Side-chain replacements in an antibody Fv modelled against zinc finger BED domain containing protein 1

The starting design was an antibody Fv modelled across several helices and adjoining loops of its target, zinc finger BED domain containing protein 1 from Clupeocephala, possibly a single domain of it. Every structure and binding outcome here was a computational prediction, and none came from an assay.

Target sequence: MAVNQVSRLLGKIRRAVSFFHRSTTAAHVLEQKQEMLHLPKHRLINDVATRWNSSYEMVERYLEQQSAVYSALSALKNKDIANLTDQEVRVTENVIEIMKPLKTVTTILSTETAPSVSMILPLKTMILKSMEQNDEDTPTVRELKHAIRENLQKRYSDAGLQDFLHKCTALDPRFKTLPHLDPVQVPVI

Starting design: VH: EVQLVESGPSLVKPSQTLSLTCSVTGDSIYYEFWNWIRKFPGNKLEFMGYIYGKGRTYYKPSLKSRISITRDTSKNQYFLQLNSVTAEDTATYYCARGIRYSKRSPITMDYWGQGTSVTVSS VL: DIQMTQTTSSLSASLGDGITISCRASQDVGIRLNWYQQKPDGTVKLLIYYAVLLRSGVPSRFSGSGSGTDYSLTISNLEQEDIATYFCQQARKRPTTFGGGTKLEIK

Backbone model:
Amino acid sequence: MAVNQVSRLLGKIRRAVSFFHRSTTAAHVLEQKQEMLHLPKHRLINDVATRWNSSYEMVERYLEQQSAVYSALSALKNKDIANLTDQEVRVTENVIEIMKPLKTVTTILSTETAPSVSMILPLKTMILKSMEQNDEDTPTVRELKHAIRENLQKRYSDAGLQDFLHKCTALDPRFKTLPHLDPVQVPVI
Amino acid sequence: EVQLVESGPSLVKPSQTLSLTCSVTGDSIYYEFWNWIRKFPGNKLEFMGYIYGKGRTYYKPSLKSRISITRDTSKNQYFLQLNSVTAEDTATYYCARGIRYSKRSPITMDYWGQGTSVTVSS
Amino acid sequence: DIQMTQTTSSLSASLGDGITISCRASQDVGIRLNWYQQKPDGTVKLLIYYAVLLRSGVPSRFSGSGSGTDYSLTISNLEQEDIATYFCQQARKRPTTFGGGTKLEIK
Repeated sequence: MAVNQVSRLLGKIRRAVSFFHRSTTAAHVLEQKQEMLHLPKHRLINDVATRWNSSYEMVERYLEQQSAVYSALSALKNKDIANLTDQEVRVTENVIEIMKPLKTVTTILSTETAPSVSMILPLKTMILKSMEQNDEDTPTVRELKHAIRENLQKRYSDAGLQDFLHKCTALDPRFKTLPHLDPVQVPVI
Repeated sequence: EVQLVESGPSLVKPSQTLSLTCSVTGDSIYYEFWNWIRKFPGNKLEFMGYIYGKGRTYYKPSLKSRISITRDTSKNQYFLQLNSVTAEDTATYYCARGIRYSKRSPITMDYWGQGTSVTVSS
Repeated sequence: DIQMTQTTSSLSASLGDGITISCRASQDVGIRLNWYQQKPDGTVKLLIYYAVLLRSGVPSRFSGSGSGTDYSLTISNLEQEDIATYFCQQARKRPTTFGGGTKLEIK
């Protein structure tokens, strides 16, 4: 249910991003709207199908530039590229918030020079803490957090694998200094 | 569809407490931000405050000493109390649902009640 | 608090015309600017958020523009149902504040 909705939203965003990359005229109009709205002049970011973090970056940039994208599509009178509805924007922002701790962990794993196996359990623990239910979570956020928690616990439930990972963690001195990730709080304006 | 309905007295004497109820259907008041806004004679709108989360509140600083917003989630209602009213508190009072499209976006009032007129006079 | 000014308190226009309603903030609100419509019966609706984004169900003849301190609502092809008072609201800094409103009449 939520996975299918997210997949559709990613598809809508990807089509818009691709449109602005393949059309010189559209890219110019987008830049004009960014200037008029006093937004950062940042290019939209394509995602890469084999790299999860790139979809996060694509969505984050799209949301940053949403007013400029909306205004540009209107000025171009484009009928083929859909804007997100206000409800879809909200779902997309909830997804990005939930995925932010996962992006942080993935970045740590891709930039560390030490054996990554010893980091698995500490980083799994950080992710599970980030996915703890918050009283302020919407039903959609709650469902997504639950799905992520279940998937992580299932993948690492094997006793032999857990024993091996605990031993690797215990031997690595870095885990006394590994950054702690707190659950994301919804800021109030 | 979300609907908000204000109720309470239409006349309040000076120095008394104004108490209003917002009854909400179509959404749970446990989520989102639940606002009180008033419109003075002359069309000036004033944000008063909201309640959200576990009953946390934010109040406009100029009202903070006189205002209280509370809720009853079992009845899906939230409440305004404004103490020590004067004729300057005469206004139409609205309840409104506030939503945040993202954590980086501000609260936007997407559904409003019809408003209830309150006169403060002797 | 950020003060919001709508210098035109009343507008009169003909059906089919276009009009522009101005809103000015006392300081930069970074496109955190909303537009509301209040009909004569008292009903209030959100039209536009983030200065330019139409809420679902709002006719495309409504559009928003502006940045910094200066914002506008444009209504093209005016219809009878557009008779209302229009309010801007900044939502950059708490407490959120509203403009004084612009009443639109169709002659």

Numbering runs sequentially along each chain and follows no antibody scheme. Binder residues carry VH or VL, and unlabelled residues are the target's.

In CDR-H1, VH Tyr31 lay against Asp137, Pro139 and Arg142, while VH Glu32 formed a salt bridge with Arg90. In CDR-H2, VH Lys54 and VH Arg56 paired with Asp135 and Glu136. CDR-H3 set VH Tyr101 against Asp86 and Arg90, VH Lys103 against Glu97, and VH Arg104 against Glu93. CDR-L2 covered Gln66, Ser67, Tyr70 and Asp86, and VL Ser67, in the framework, reached Met36, Leu37 and His38. Each variant was built on the best design so far, the working design, and compared with it.

1. The variant with VH Lys54 to Glu and VL Ile31 to Leu was predicted to bind far worse than the working design. VH Lys54 in CDR-H2 had formed a salt bridge with Asp135, and VL Ile31 in CDR-L1 had grazed Leu37, Leu39 and Ser67. The variant could not be placed reliably, so its new contacts were unknown. A carboxylate facing the acidic stretch from Asp135 to Asp137 was a plausible cause, although the leucine's different branching could have contributed. Neither replacement was kept.

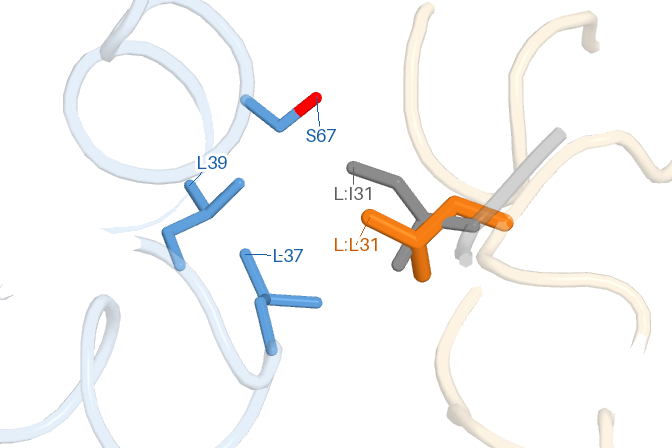
VL Ile31 to Leu near Leu37, Leu39 and Ser67, with the old side chain gray, the new one orange and target residues blue. Each close-up shows one of several predicted models, with close polar atoms joined by dashes; only those that persist from model to model count as bonds in the text.

2. VH Tyr101 to Leu with VL Leu54 to Tyr yielded a binder expected to grip the target far less firmly. The ring of VH Tyr101 had rested on Asp86 and Arg90, and VL Leu54 in CDR-L2 had only brushed Tyr70. Again no trustworthy binding mode emerged. Leucine may have suited those charged neighbours poorly, or the larger tyrosine may have crowded CDR-L2. Both replacements were dropped.

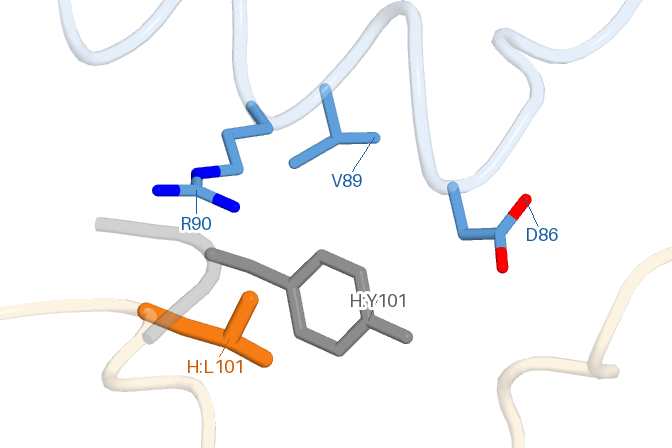
VH Tyr101 to Leu, laid onto the earlier design's pose, with Asp86, Val89 and Arg90.

3. After VH Tyr31 to Glu and VH Tyr101 to Asn, the binder was predicted to bind about as before. VH Glu31 stayed on Pro139 and lost Asp137, exchanging the tyrosine's hydrogen bond to Arg142 for a salt bridge. VH Asn101 kept Arg90 and touched Glu93 in place of Asp86. These trades apparently balanced, suggesting that VH position 101 did not strictly need a ring. The working design was unchanged.

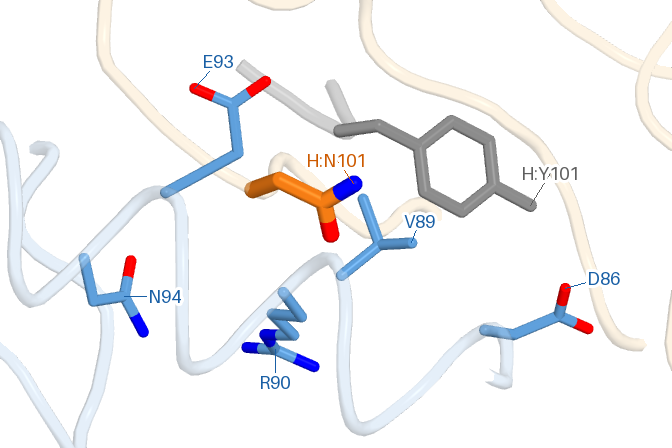
VH Tyr101 to Asn beside Asp86, Arg90 and Glu93.

4. With VH Tyr30 to Thr and VH Gly53 to Ser, predicted binding improved. VH Tyr30 in CDR-H1 had skimmed Asp135, and the threonine skimmed Glu136 as well. VH position 53 in CDR-H2 remained in faint contact with Glu136. The clearer gain was next door, where the backbone of VH Lys54 now hydrogen-bonded to Glu136, although VL Ser56 lost a hydrogen bond to Asp86. The small hydroxyl side chains may have helped the loops settle around the glutamate. This variant became the working design.

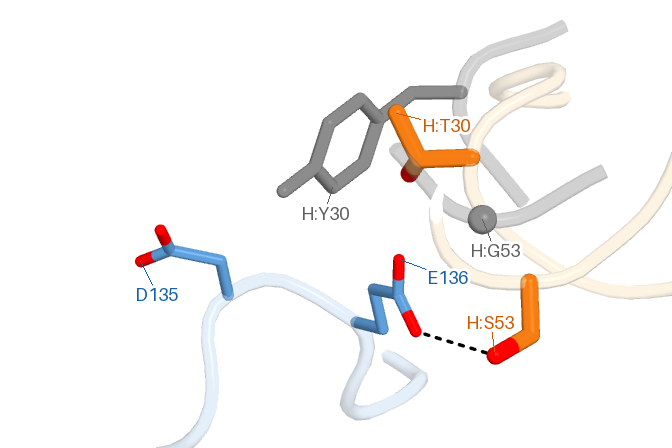
VH Tyr30 to Thr and VH Gly53 to Ser next to Asp135 and Glu136.

5. For VL Ile31 to Asp with VL Leu53 to Val, binding was expected to be far weaker than the working design's. VL Ile31 had by now been packing on Leu37 and Leu39, and the aspartate gave that up for a hydrogen bond to Ser67. In CDR-L2, the shorter VL Val53 kept Tyr70 but met Ser67 instead of Gln66. VL Tyr50 lost its backbone bond to Ser67, and CDR-H3 lost packing on Glu93. The new polar contacts probably could not repay the lost hydrophobic cover, and the pair was discarded.

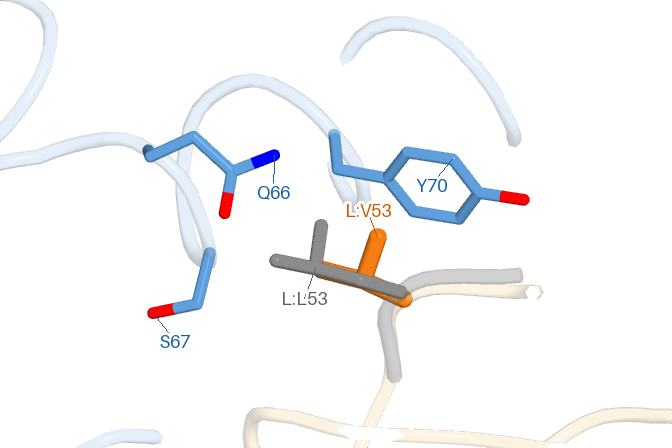
VL Leu53 to Val against Gln66, Ser67 and Tyr70.

6. The variant with VL Tyr50 to Asn and VL Arg55 to Met, both in CDR-L2, was computed to bind better. VL Tyr50 had made a backbone hydrogen bond to Ser67, which the asparagine only just reached. VL Met55 lay against Asp86 where the arginine had formed a salt bridge. Meanwhile VL Ser56 regained its hydrogen bond to Asp86, and VH Ser53 closed onto Glu136. An exposed salt bridge can be worth little once desolvation is paid for, so a closer fit may have outweighed it. Both replacements were carried forward.

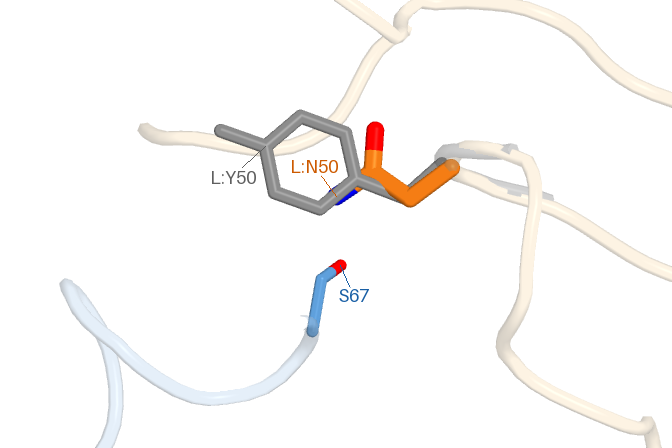
VL Tyr50 to Asn beside Ser67.

7. VH Ile99 to Thr with VL Ser56 to Ala gave a binder predicted to hold the target less firmly. In CDR-H3, VH Ile99 had packed on Arg90, and the threonine hydrogen-bonded to it instead. In CDR-L2, VL Ala56 retained the backbone bond to Asp86 but lacked the hydroxyl for the side-chain bond. Either that loss or reduced nonpolar contact with the long arginine side chain could have explained the result. The working design stayed as it was.

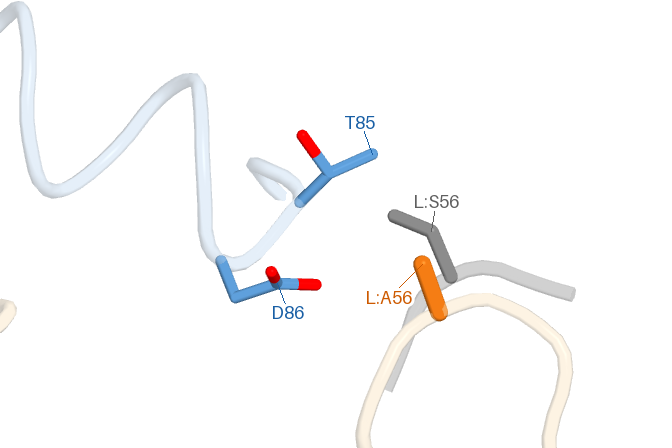
VL Ser56 to Ala near Thr85 and Asp86.

8. After VH Phe33 to Ser and VL Arg94 to His, the binder was expected to bind more tightly. Neither position, in CDR-H1 and CDR-L3 respectively, made a lasting contact with the target before or after. The contacts therefore did not explain the gain, though an indirect effect on loop shape was possible. This variant became the working design.

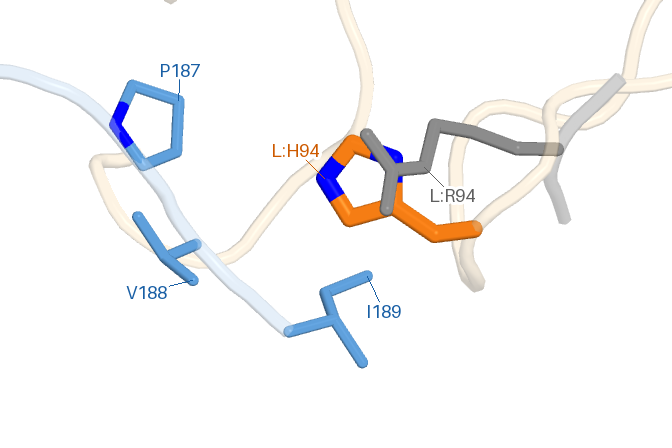
VL Arg94 to His, shown with Pro187, Val188 and Ile189.

9. With VL Tyr49 to Phe and VL Asn50 to Ile, predicted binding suffered badly. The framework residue VL Tyr49 had lain on Asp86, and VL Asn50 in the working design now made the backbone bond to Ser67. The variant had no dependable placement on the target. Both replacements removed polar groups beside polar target residues, and the branched isoleucine may also have strained the loop. Neither was kept.

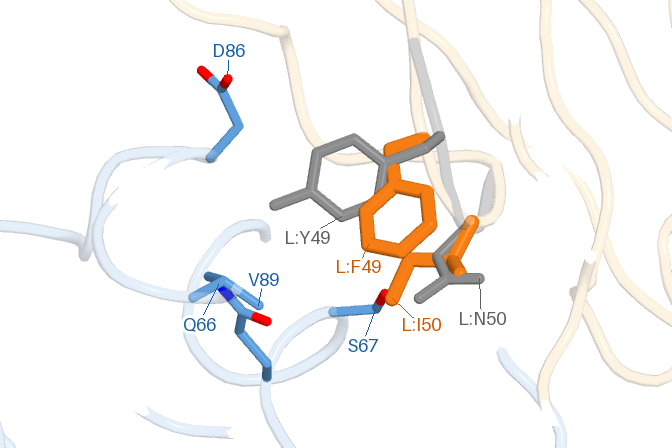
VL Tyr49 to Phe and VL Asn50 to Ile, laid onto the earlier design's pose, with Gln66, Ser67, Asp86 and Val89.

10. For VH Ser102 to Thr with VL Ser56 to Ala, binding was expected to be on par with the working design's. VH Ser102 had scarcely met Glu93, whereas the threonine packed on both Glu93 and Leu63, and its CDR-H3 neighbours gained backbone bonds to Arg90 and Glu93. VL Ala56 again kept only its backbone bond to Asp86, this time also touching Thr85. Set beside variant 7, this suggested that losing the hydroxyl was either cheap or offset by the CDR-H3 gains. The pair was not adopted.

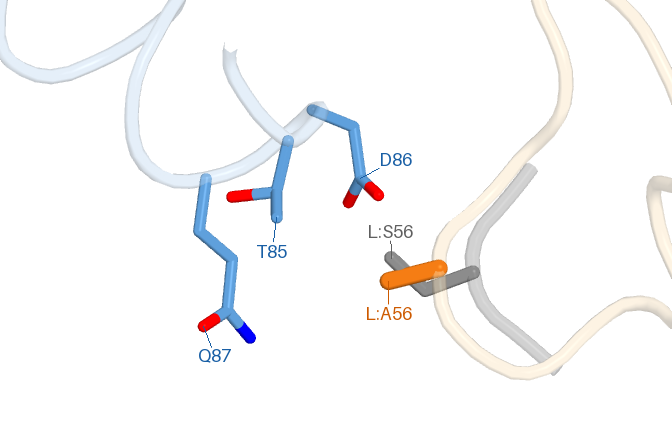
VL Ser56 to Ala beside Thr85, Asp86 and Gln87.

11. The variant with VH Arg100 to Gly and VL Asn50 to Asp was predicted to bind far worse. VH position 100 in CDR-H3 had no steady target contact with either residue. VL Asp50 lost the backbone bond and barely reached Ser67, and the Fv shifted on the target. Glycine may have loosened CDR-H3, or the new charge may have been costly at the interface. Both were dropped.

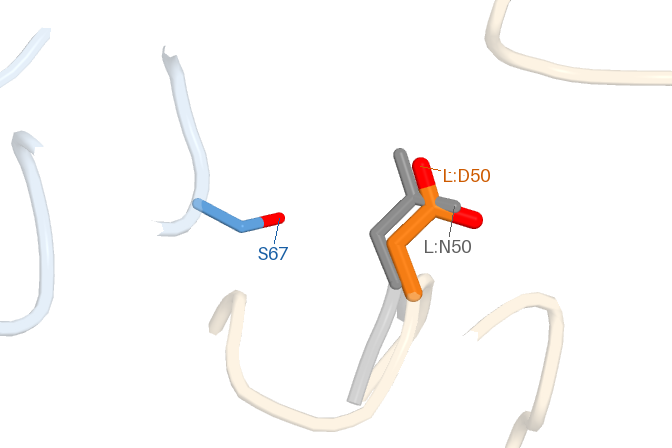
VL Asn50 to Asp next to Ser67.

12. VH Ser105 to Val with VL Asn50 to His yielded a binder modelled to grip about as firmly. VH position 105 in CDR-H3 stayed clear of the target, and VL His50 preserved the backbone bond to Ser67. Histidine, like asparagine, is polar and usually neutral, which may be why it was tolerated where the isoleucine and aspartate variants fared poorly. The working design was retained.

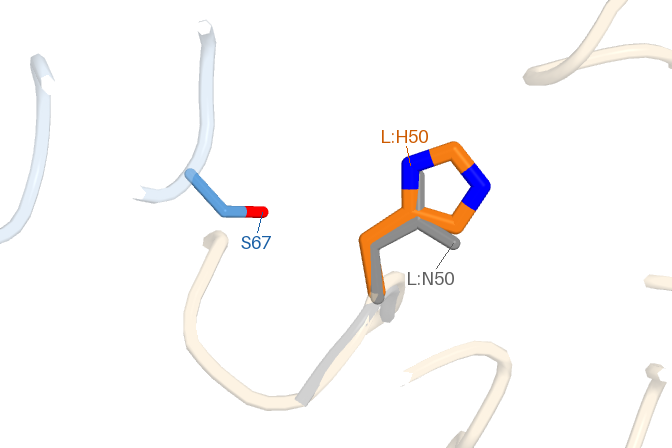
VL Asn50 to His facing Ser67.

13. After VH Glu32 to Trp and VL His94 to Met, the binder was predicted to bind much as before. VH Glu32 had formed a salt bridge with Arg90, whereas the tryptophan packed on Arg90 and Thr138. VL position 94 still had no steady contact. CDR-H3 gained contacts with Arg90, Glu93 and Glu64, while VL Tyr49 came off Asp86. Broad packing seemed able to stand in for the charge pair, but neither replacement was carried forward.

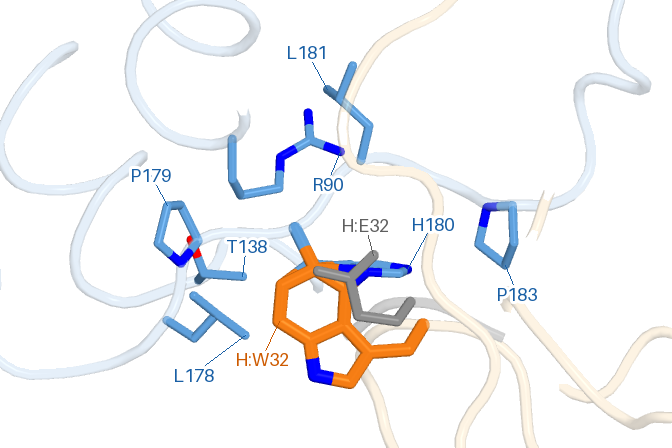
VH Glu32 to Trp with Arg90, Thr138 and nearby target residues including Leu178 and Pro179.

14. With VH Tyr52 to Lys and VH Arg100 to Leu, predicted binding was essentially unaffected. VH position 52 in CDR-H2 made no lasting contact either way, and VH Leu100 merely brushed Glu93 where the arginine had held nothing. The arginine thus looked dispensable, which pointed to glycine's flexibility or VL Asp50 as the trouble in variant 11. The working design did not change.

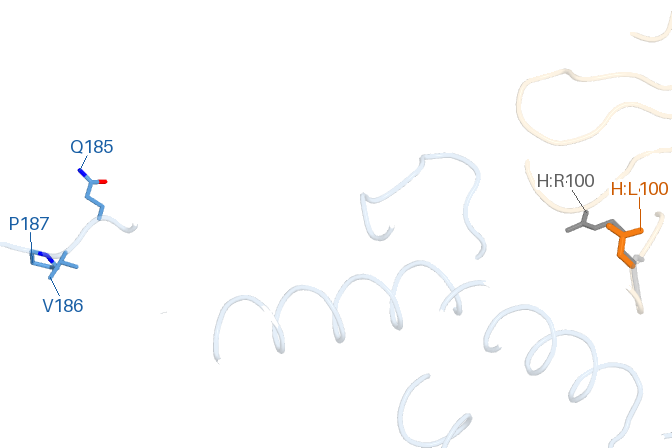
VH Arg100 to Leu, shown with Gln185, Val186 and Pro187.

The best design overall was variant 8, which was predicted to bind far better than the start and had a confidently modelled interface. It carried VH Tyr30 to Thr, VH Phe33 to Ser, VH Gly53 to Ser, VL Tyr50 to Asn, VL Arg55 to Met and VL Arg94 to His.

Final design: VH: EVQLVESGPSLVKPSQTLSLTCSVTGDSITYESWNWIRKFPGNKLEFMGYIYSKGRTYYKPSLKSRISITRDTSKNQYFLQLNSVTAEDTATYYCARGIRYSKRSPITMDYWGQGTSVTVSS VL: DIQMTQTTSSLSASLGDGITISCRASQDVGIRLNWYQQKPDGTVKLLIYNAVLLMSGVPSRFSGSGSGTDYSLTISNLEQEDIATYFCQQARKHPTTFGGGTKLEIK

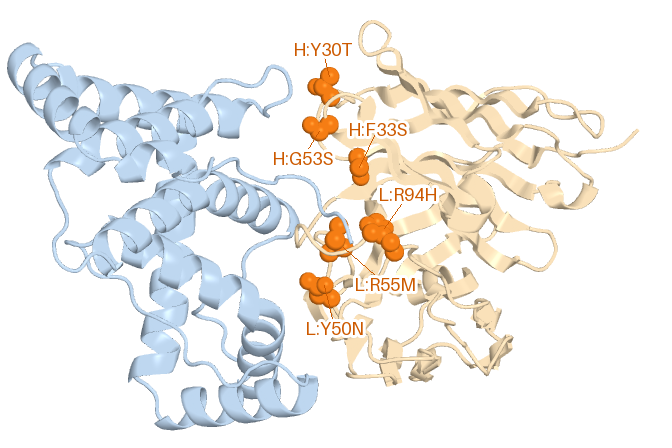
The whole final complex, with the target pale blue, the binder pale orange and side chains that differ from the start as orange spheres.

Because replacements came in pairs, the preferences at single positions remained inferences. Around Glu136, the predictions favored small hydroxyl residues at VH Thr30 and VH Ser53, supported by the VH Lys54 backbone and a salt bridge from framework VH Arg71, with VH Tyr31 covering the stretch through Pro139. At Arg90 they favored nonpolar packing from VH Ile99 and either a carboxylate or a large ring at VH position 32, while VH Lys103 lay against Glu97.

On the light-chain side, the predictions favored hydrophobic cover from VL Ile31 on Leu37 and VL Leu53 on Gln66 and Tyr70, with VL Ser67 hydrogen-bonding to Met36 and His38. Ser67 was best met by a neutral polar residue, asparagine or histidine, at VL position 50, and Asp86 by VL Tyr49, VL Met55 and VL Ser56. The changes to avoid, on these predictions, were acids at VH position 54 or VL positions 31 and 50, shorter side chains at VL Leu53 or VH Ile99, and stripping the polar groups from VL positions 49 and 50 together.